Q: The target is the NIF system FeS cluster assembly NifU C-terminal domain-containing protein from an unclassified Parcubacteria group member.

Target sequence: MDMEIKIKDFLEKEVKPMLGFHGGDVEFMSFNDGILKIKLKGACFGCLMSGMTLEGIEEQIRKKIPEVKKVEAI

Starting antibody Fv, numbered sequentially along each chain: VH: QVQLLESGGGLVQPGRSLRLSCAASGFTLDDHYMHWVRQPPGKGLEWVSGSSLRGRTTVYADSVKGRFTISRDSAKNSLHLQMNSLRVEDTALYYCAKQPSSDDPELFFRRALDIWGQGTMVTVSS VL: AIRMTQSPSSLSASVGDRVTITCRASQSIYSDLNWYQQKPGKAPNLLIYAADTLASGVPSRFSGSGSGTDFTLTISSLQPEDFATYYCQQTYSDLLTFGGGTKVEIK

The predicted pose of the binder on its target:
Amino acid sequence: MDMEIKIKDFLEKEVKPMLGFHGGDVEFMSFNDGILKIKLKGACFGCLMSGMTLEGIEEQIRKKIPEVKKVEAI
Amino acid sequence: QVQLLESGGGLVQPGRSLRLSCAASGFTLDDHYMHWVRQPPGKGLEWVSGSSLRGRTTVYADSVKGRFTISRDSAKNSLHLQMNSLRVEDTALYYCAKQPSSDDPELFFRRALDIWGQGTMVTVSS
Amino acid sequence: AIRMTQSPSSLSASVGDRVTITCRASQSIYSDLNWYQQKPGKAPNLLIYAADTLASGVPSRFSGSGSGTDFTLTISSLQPEDFATYYCQQTYSDLLTFGGGTKVEIK
Repeated sequence: MDMEIKIKDFLEKEVKPMLGFHGGDVEFMSFNDGILKIKLKGACFGCLMSGMTLEGIEEQIRKKIPEVKKVEAI
Repeated sequence: QVQLLESGGGLVQPGRSLRLSCAASGFTLDDHYMHWVRQPPGKGLEWVSGSSLRGRTTVYADSVKGRFTISRDSAKNSLHLQMNSLRVEDTALYYCAKQPSSDDPELFFRRALDIWGQGTMVTVSS
Repeated sequence: AIRMTQSPSSLSASVGDRVTITCRASQSIYSDLNWYQQKPGKAPNLLIYAADTLASGVPSRFSGSGSGTDFTLTISSLQPEDFATYYCQQTYSDLLTFGGGTKVEIK
């Protein structure tokens, strides 16, 4: 299975619902060399999102898709 | 049985240092976000500091930033708070508190403080 | 930091009364609000998370409502064991600020 498809499916089904409480959303940007790059979307989502929240998202992704080694927000 | 037990409090003079410990039992502390919350005598709760999984990121209230350091000891399954340059206004009962496991993502992202210790008292006085 | 204002600071009520406590945020926090109960000499206990969801084991007489800036904790029929101080806490930012607390005294 294409790793990009697996990551996008996880973001859509598991991550987006959790971010919706904050008026937030997430978009897949790239996956290279174990580094997943995402774009955080929503009105003030990125303004109030801290490194702890991004690390929480990374933890959720890595539990299911261990090939993702790091998550970076663009 | 999940428990947190704080220790290391006491009476100290202003400008001195103190190190608090929080021993966790019944769960692996590194798999949880952890926090220190304090309560001055007769007053309300004040969040002090937080530590993400395995201590990768730490955050501090403005009132303690630069003076306090949150850390973990994985071998002892304990959380710590190094408190330097103590002031009279740091006088409080200090609680250690945990967030739910990242295995429960619905509850994990709510940042609830579901288990608290009983606190350790810090008194800063001349 | 996001300021949380609770009111009233204290109240007295009889067993069986409906009690309402309010919490106001200095900016929108959506539904990222938790409520805690603290009895004298004890650590706080989680009552409600995400503004309106009861924590495990919490009696159904407790309920929460609100979103944005204005939030309410309601005790539908006050019991003697509900004598406590109640705190709201915003969880929208990493700086998990608490409200000032509301002390509930039972006549």

A: Every structure and binding effect described here is computed rather than measured.

Q: What happens with heavy S102→G and heavy R110→Y?

A: The design is predicted to bind worse than the start. In CDR-H3, S102 hydrogen-bonds to target Q60 and K63, and R110 rests against target F21. The mutant cannot be placed reliably, so its contacts are unknown.

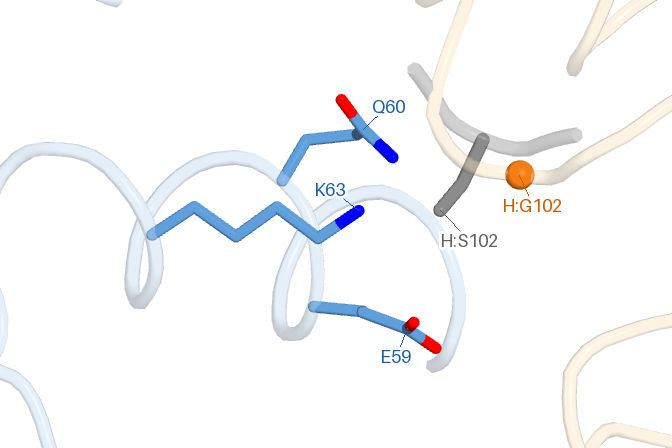
Heavy S102→G near target E59, Q60 and K63, with the old side chain gray, the new one orange and target residues blue. Throughout, dashed lines are the polar contacts of just the one model drawn; the text goes by what most predictions agree on, which may be fewer bonds.

Q: And heavy S52→F with light D32→K?

A: Predicted binding is again worse. Heavy S52, in CDR-H2, touches target M52 and hydrogen-bonds to E55, while light D32, in CDR-L1, hydrogen-bonds to target H22. Phenylalanine's bulk or lysine's reversed charge could interfere, but the new structure is too uncertain to tell.

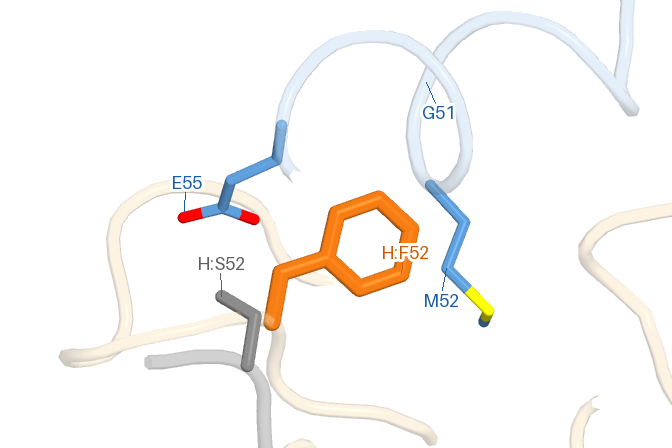
Heavy S52→F beside target G51, M52 and E55.

Q: How about heavy P105→S with light D32→F?

A: Predicted binding is about the same, so the start remains the running best. Heavy P105 packs against target M18 and Q60, whereas serine only grazes Q60. Light F32 trades a hydrogen bond to target H22 for packing, and heavy R110 gains a bond to that histidine. Gains and losses may cancel.

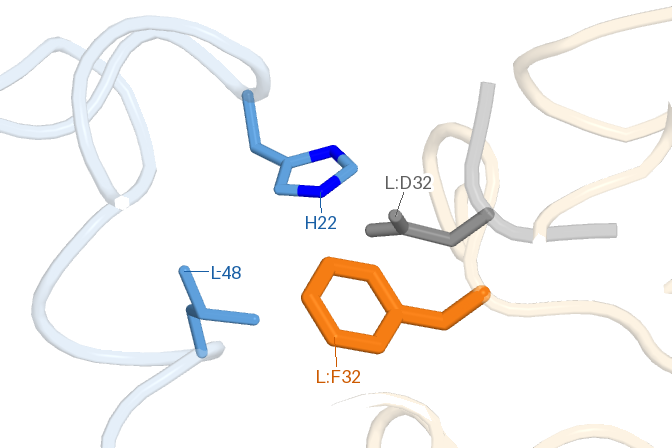
Light D32→F with target H22 and L48.

Q: What about heavy T57→N with heavy S102→G?

A: This pair is predicted to bind worse. Heavy T57 ordinarily lies against target M52 and hydrogen-bonds to E55, but no dependable complex emerges to show what replaces those contacts. Both designs with heavy G102 fall behind, though neither isolates it.

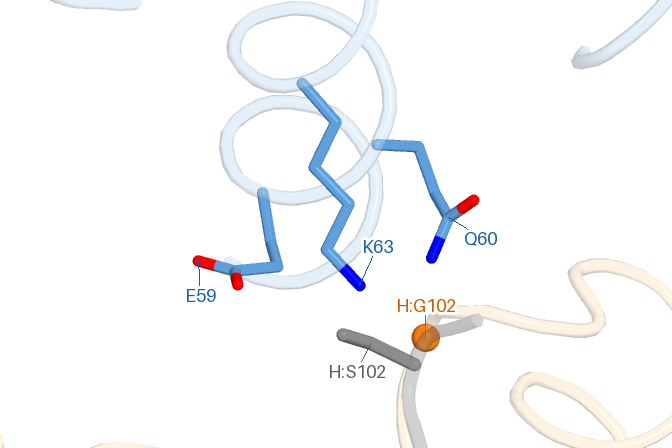
Heavy S102→G beside target E59, Q60 and K63.

Q: What do heavy S102→V and light D32→A do?

A: They are predicted to bind better, and both enter the running best. Heavy V102 gives up serine's hydrogen bonds and packs against G56, E59 and K63 on a target helix. Light A32 only brushes target H22. Valine may suit the exposed helix backbone and the carbon stems of those charged residues, though alanine could contribute too.

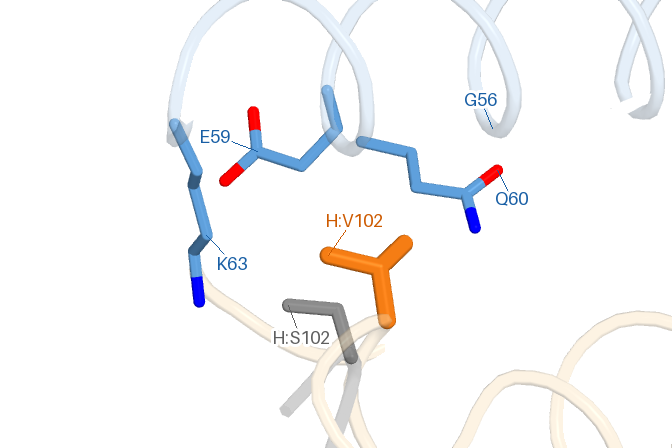
Heavy S102→V with target G56, E59, Q60 and K63.

Q: What comes of heavy F109→Y and light Y92→Q?

A: The result is predicted to bind better than the running best and replaces it. Heavy F109 sits among target M18, G56, I57 and Q60. Tyrosine packs against M18, L19, I57 and Q60, adding hydrogen bonds to Q60 and the I57 backbone. In CDR-L3, light Y92 bonds to the backbone of target A43, whereas glutamine bonds to that of H22 and leans against it. Either change could help, and tyrosine plausibly suits a greasy site with polar partners nearby.

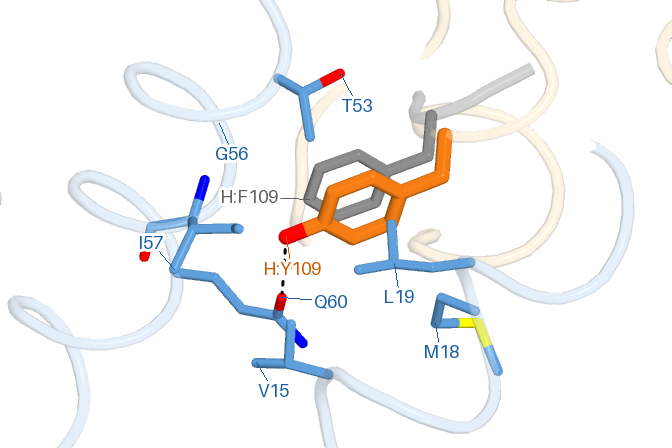
Heavy F109→Y among target residues including M18, L19, I57 and Q60.

Q: And heavy R56→Y with heavy Y109→M?

A: Predicted binding is far worse. Heavy Y56 still touches target E55 but lacks arginine's salt bridge to E58. Heavy M109 keeps target M18 and makes a backbone bond to H22, yet loses L19, I57 and Q60. Both losses probably matter.

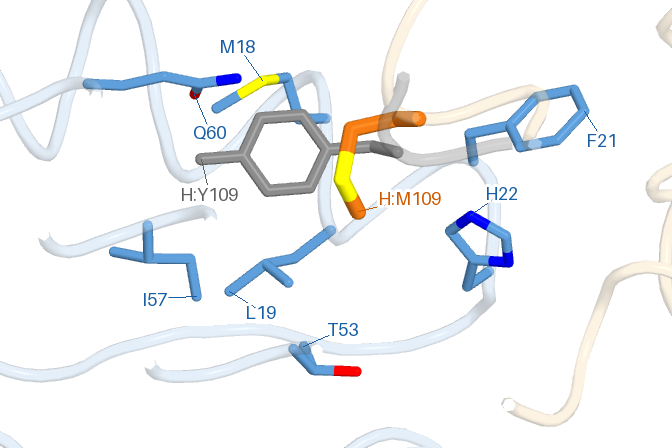
Heavy Y109→M near target M18, L19, H22, I57 and Q60.

Q: How do heavy G50→F and heavy V102→D fare?

A: They are predicted to bind much worse. Heavy G50 skims target M52, while phenylalanine finds no lasting contact. Heavy D102 replaces valine's packing with a salt bridge to target K63, but sits near negatively charged E59. Heavy Y33 also loses its hydrogen bonds to the target backbone at M52 and G56, suggesting a disturbed fit.

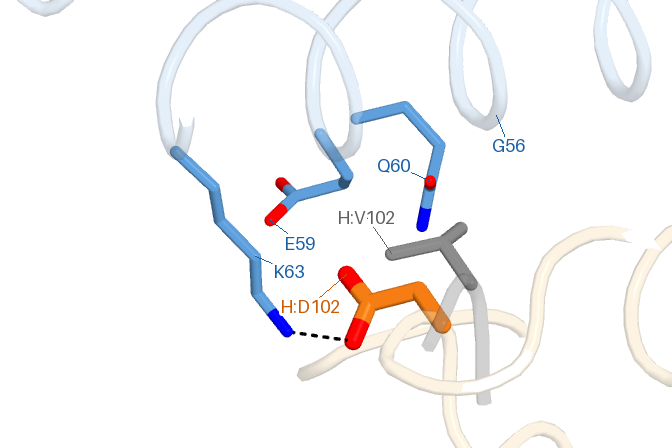
Heavy V102→D with target G56, E59, Q60 and K63.

Q: What about heavy V102→I with light Q92→Y?

A: The design is predicted to bind worse. Heavy I102 keeps target E59, Q60 and K63 but loses G56. Light Y92 packs against target H22 and A43 without glutamine's bond to the H22 backbone. Isoleucine may be a little too large, or that bond may be missed.

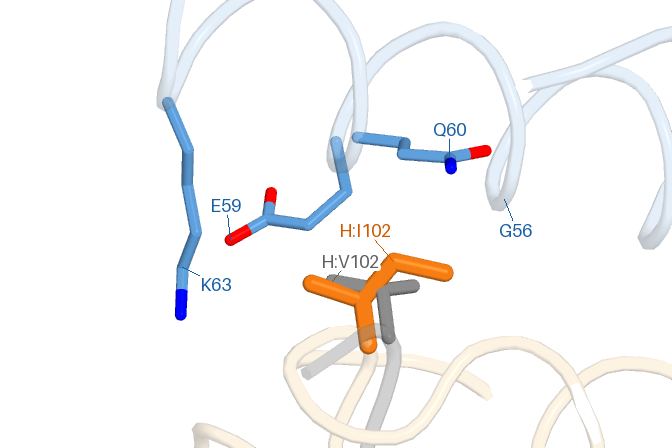
Heavy V102→I against target G56, E59, Q60 and K63.

Q: And heavy L53→V with heavy R110→L?

A: This design is predicted to bind far better and becomes the running best. Shortening heavy L53 leaves only a glancing contact with target E59. Heavy L110 packs against target F21, as arginine does, and heavy E106 and light A50 now join it. An uncharged, aliphatic neighbour may let the binder close around that ring, although V53 could share the credit.

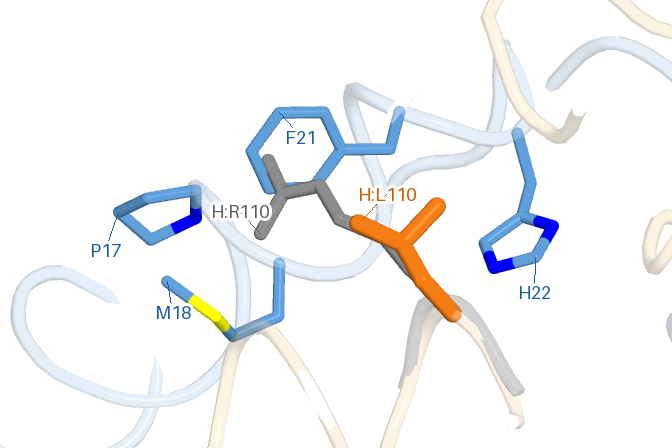
Heavy R110→L near target P17, M18, F21 and H22.

Q: What follows from light Y30→R and light S31→P?

A: Binding is predicted to be worse. Light Y30 covers target H22, G23 and A43, whereas arginine only skirts the stretch from G20 to G23. Light P31 still touches target F21 but loses serine's backbone bond to it, which fits proline's lack of an amide hydrogen.

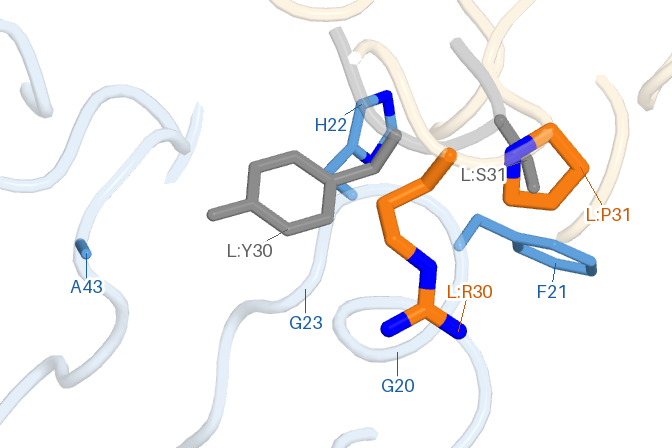
Light Y30→R and S31→P with target G20, F21, H22, G23 and A43.

Q: How about heavy Y109→K with light D94→G?

A: The pair is predicted to bind far worse, and its placement is unreliable. Lysine would bring a charge to heavy Y109's hydrophobic site by target M18, L19 and I57. Glycine removes the light D94 side chain, which hydrogen-bonds to target S50 and touches M52. Either could be responsible.

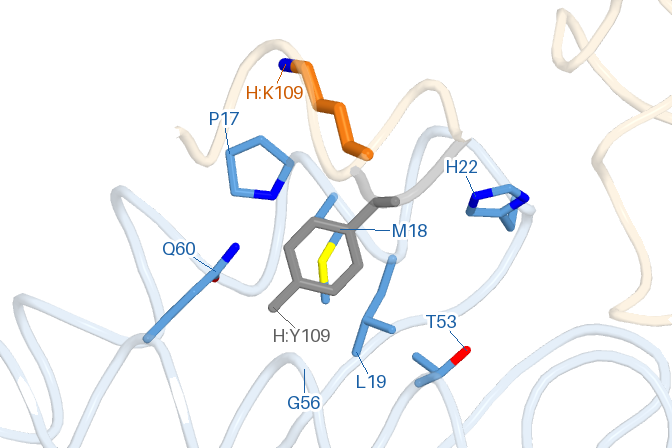
Heavy Y109→K near target residues including M18, L19 and Q60.

Q: What do heavy S52→G and heavy L110→S do?

A: They make predicted binding much worse. Heavy G52 loses serine's hydrogen bond to target E55 and hardly reaches M52. Heavy S110 still touches target F21, but heavy E106 no longer does. Serine probably covers the ring less well than leucine.

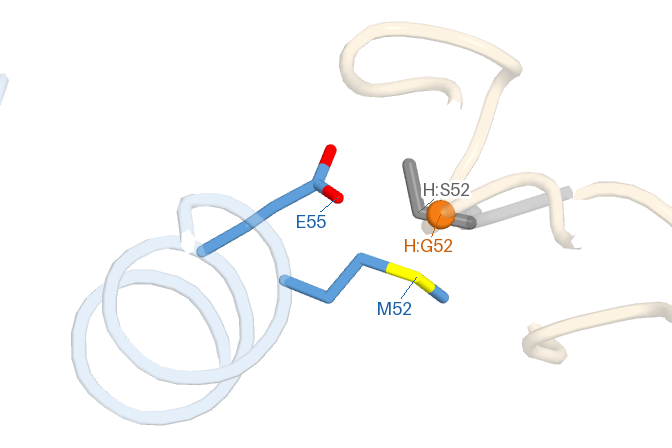
Heavy S52→G beside target M52 and E55.

Q: And light A32→P with light D94→R?

A: This design is predicted to bind worse. Light P32 adds target F21 to alanine's contact with H22. Light R94, however, only brushes target C47 and S50, giving up aspartate's bond to S50 and packing against M52. Heavy R111 also loses its bond to target T53. These losses may outweigh the added contact.

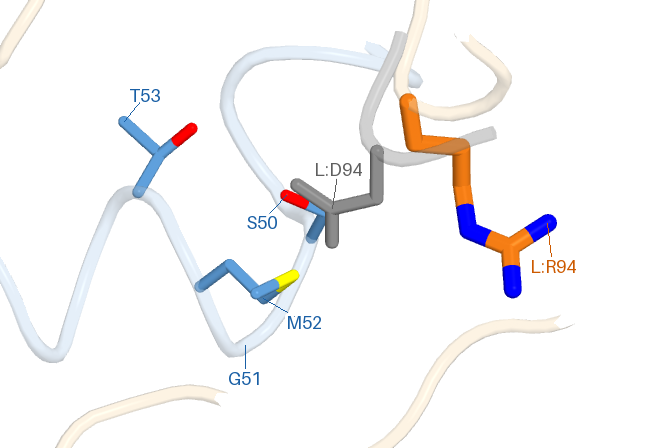
Light D94→R with target S50, G51, M52 and T53.

Q: What about heavy V102→R with light S93→M?

A: Far worse binding is predicted. Of valine's four target partners, heavy R102 keeps only E59, and forms no salt bridge with it. Light S93 has no persistent contact, and methionine merely grazes target M49. The lost helix packing seems the likelier cause.

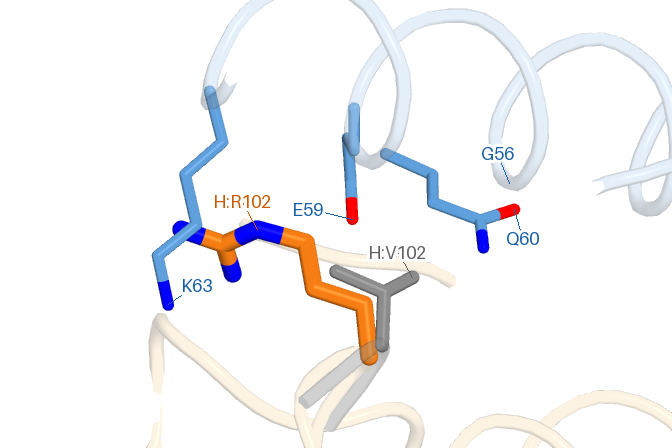
Heavy V102→R near target G56, E59, Q60 and K63.

Q: Which design is best overall?

A: The one carrying heavy L53→V, S102→V, F109→Y and R110→L with light D32→A and Y92→Q. It is predicted to bind far better than the start, with a confidently modelled interface.

Its sequence: VH: QVQLLESGGGLVQPGRSLRLSCAASGFTLDDHYMHWVRQPPGKGLEWVSGSSVRGRTTVYADSVKGRFTISRDSAKNSLHLQMNSLRVEDTALYYCAKQPSVDDPELFYLRALDIWGQGTMVTVSS VL: AIRMTQSPSSLSASVGDRVTITCRASQSIYSALNWYQQKPGKAPNLLIYAADTLASGVPSRFSGSGSGTDFTLTISSLQPEDFATYYCQQTQSDLLTFGGGTKVEIK

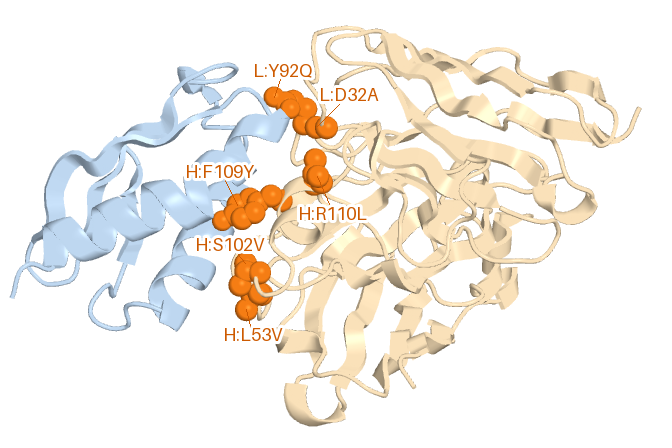
The whole final complex, with the target pale blue, the binder pale orange and side chains that differ from the start as orange spheres.

Q: What does this target want from a binder?

A: The predictions favor close packing in CDR-H3, though mutations come in pairs and individual credit is inferred. Heavy 102 suits a compact valine against target G56, E59, Q60 and K63. Heavy 109 suits tyrosine, packing against target M18, L19 and I57 while hydrogen-bonding to Q60. Heavy 110 suits leucine against target F21. Around target H22, the favored light residues are aromatic Y30, small S31 and A32, and hydrogen-bonding Q92.

The best design also keeps heavy Y33, S52 and T57 around target M52 and E55, and light D94 at target S50. Salt bridges join heavy R54, R56 and D103 to target E59, E58 and K63, respectively.

The predictions disfavor designs with glycine, charge or extra bulk at heavy 102, flexible chains at heavy 109, serine or tyrosine at heavy 110, phenylalanine at heavy 50 or 52, proline at light 31 or 32, or the loss of light D94.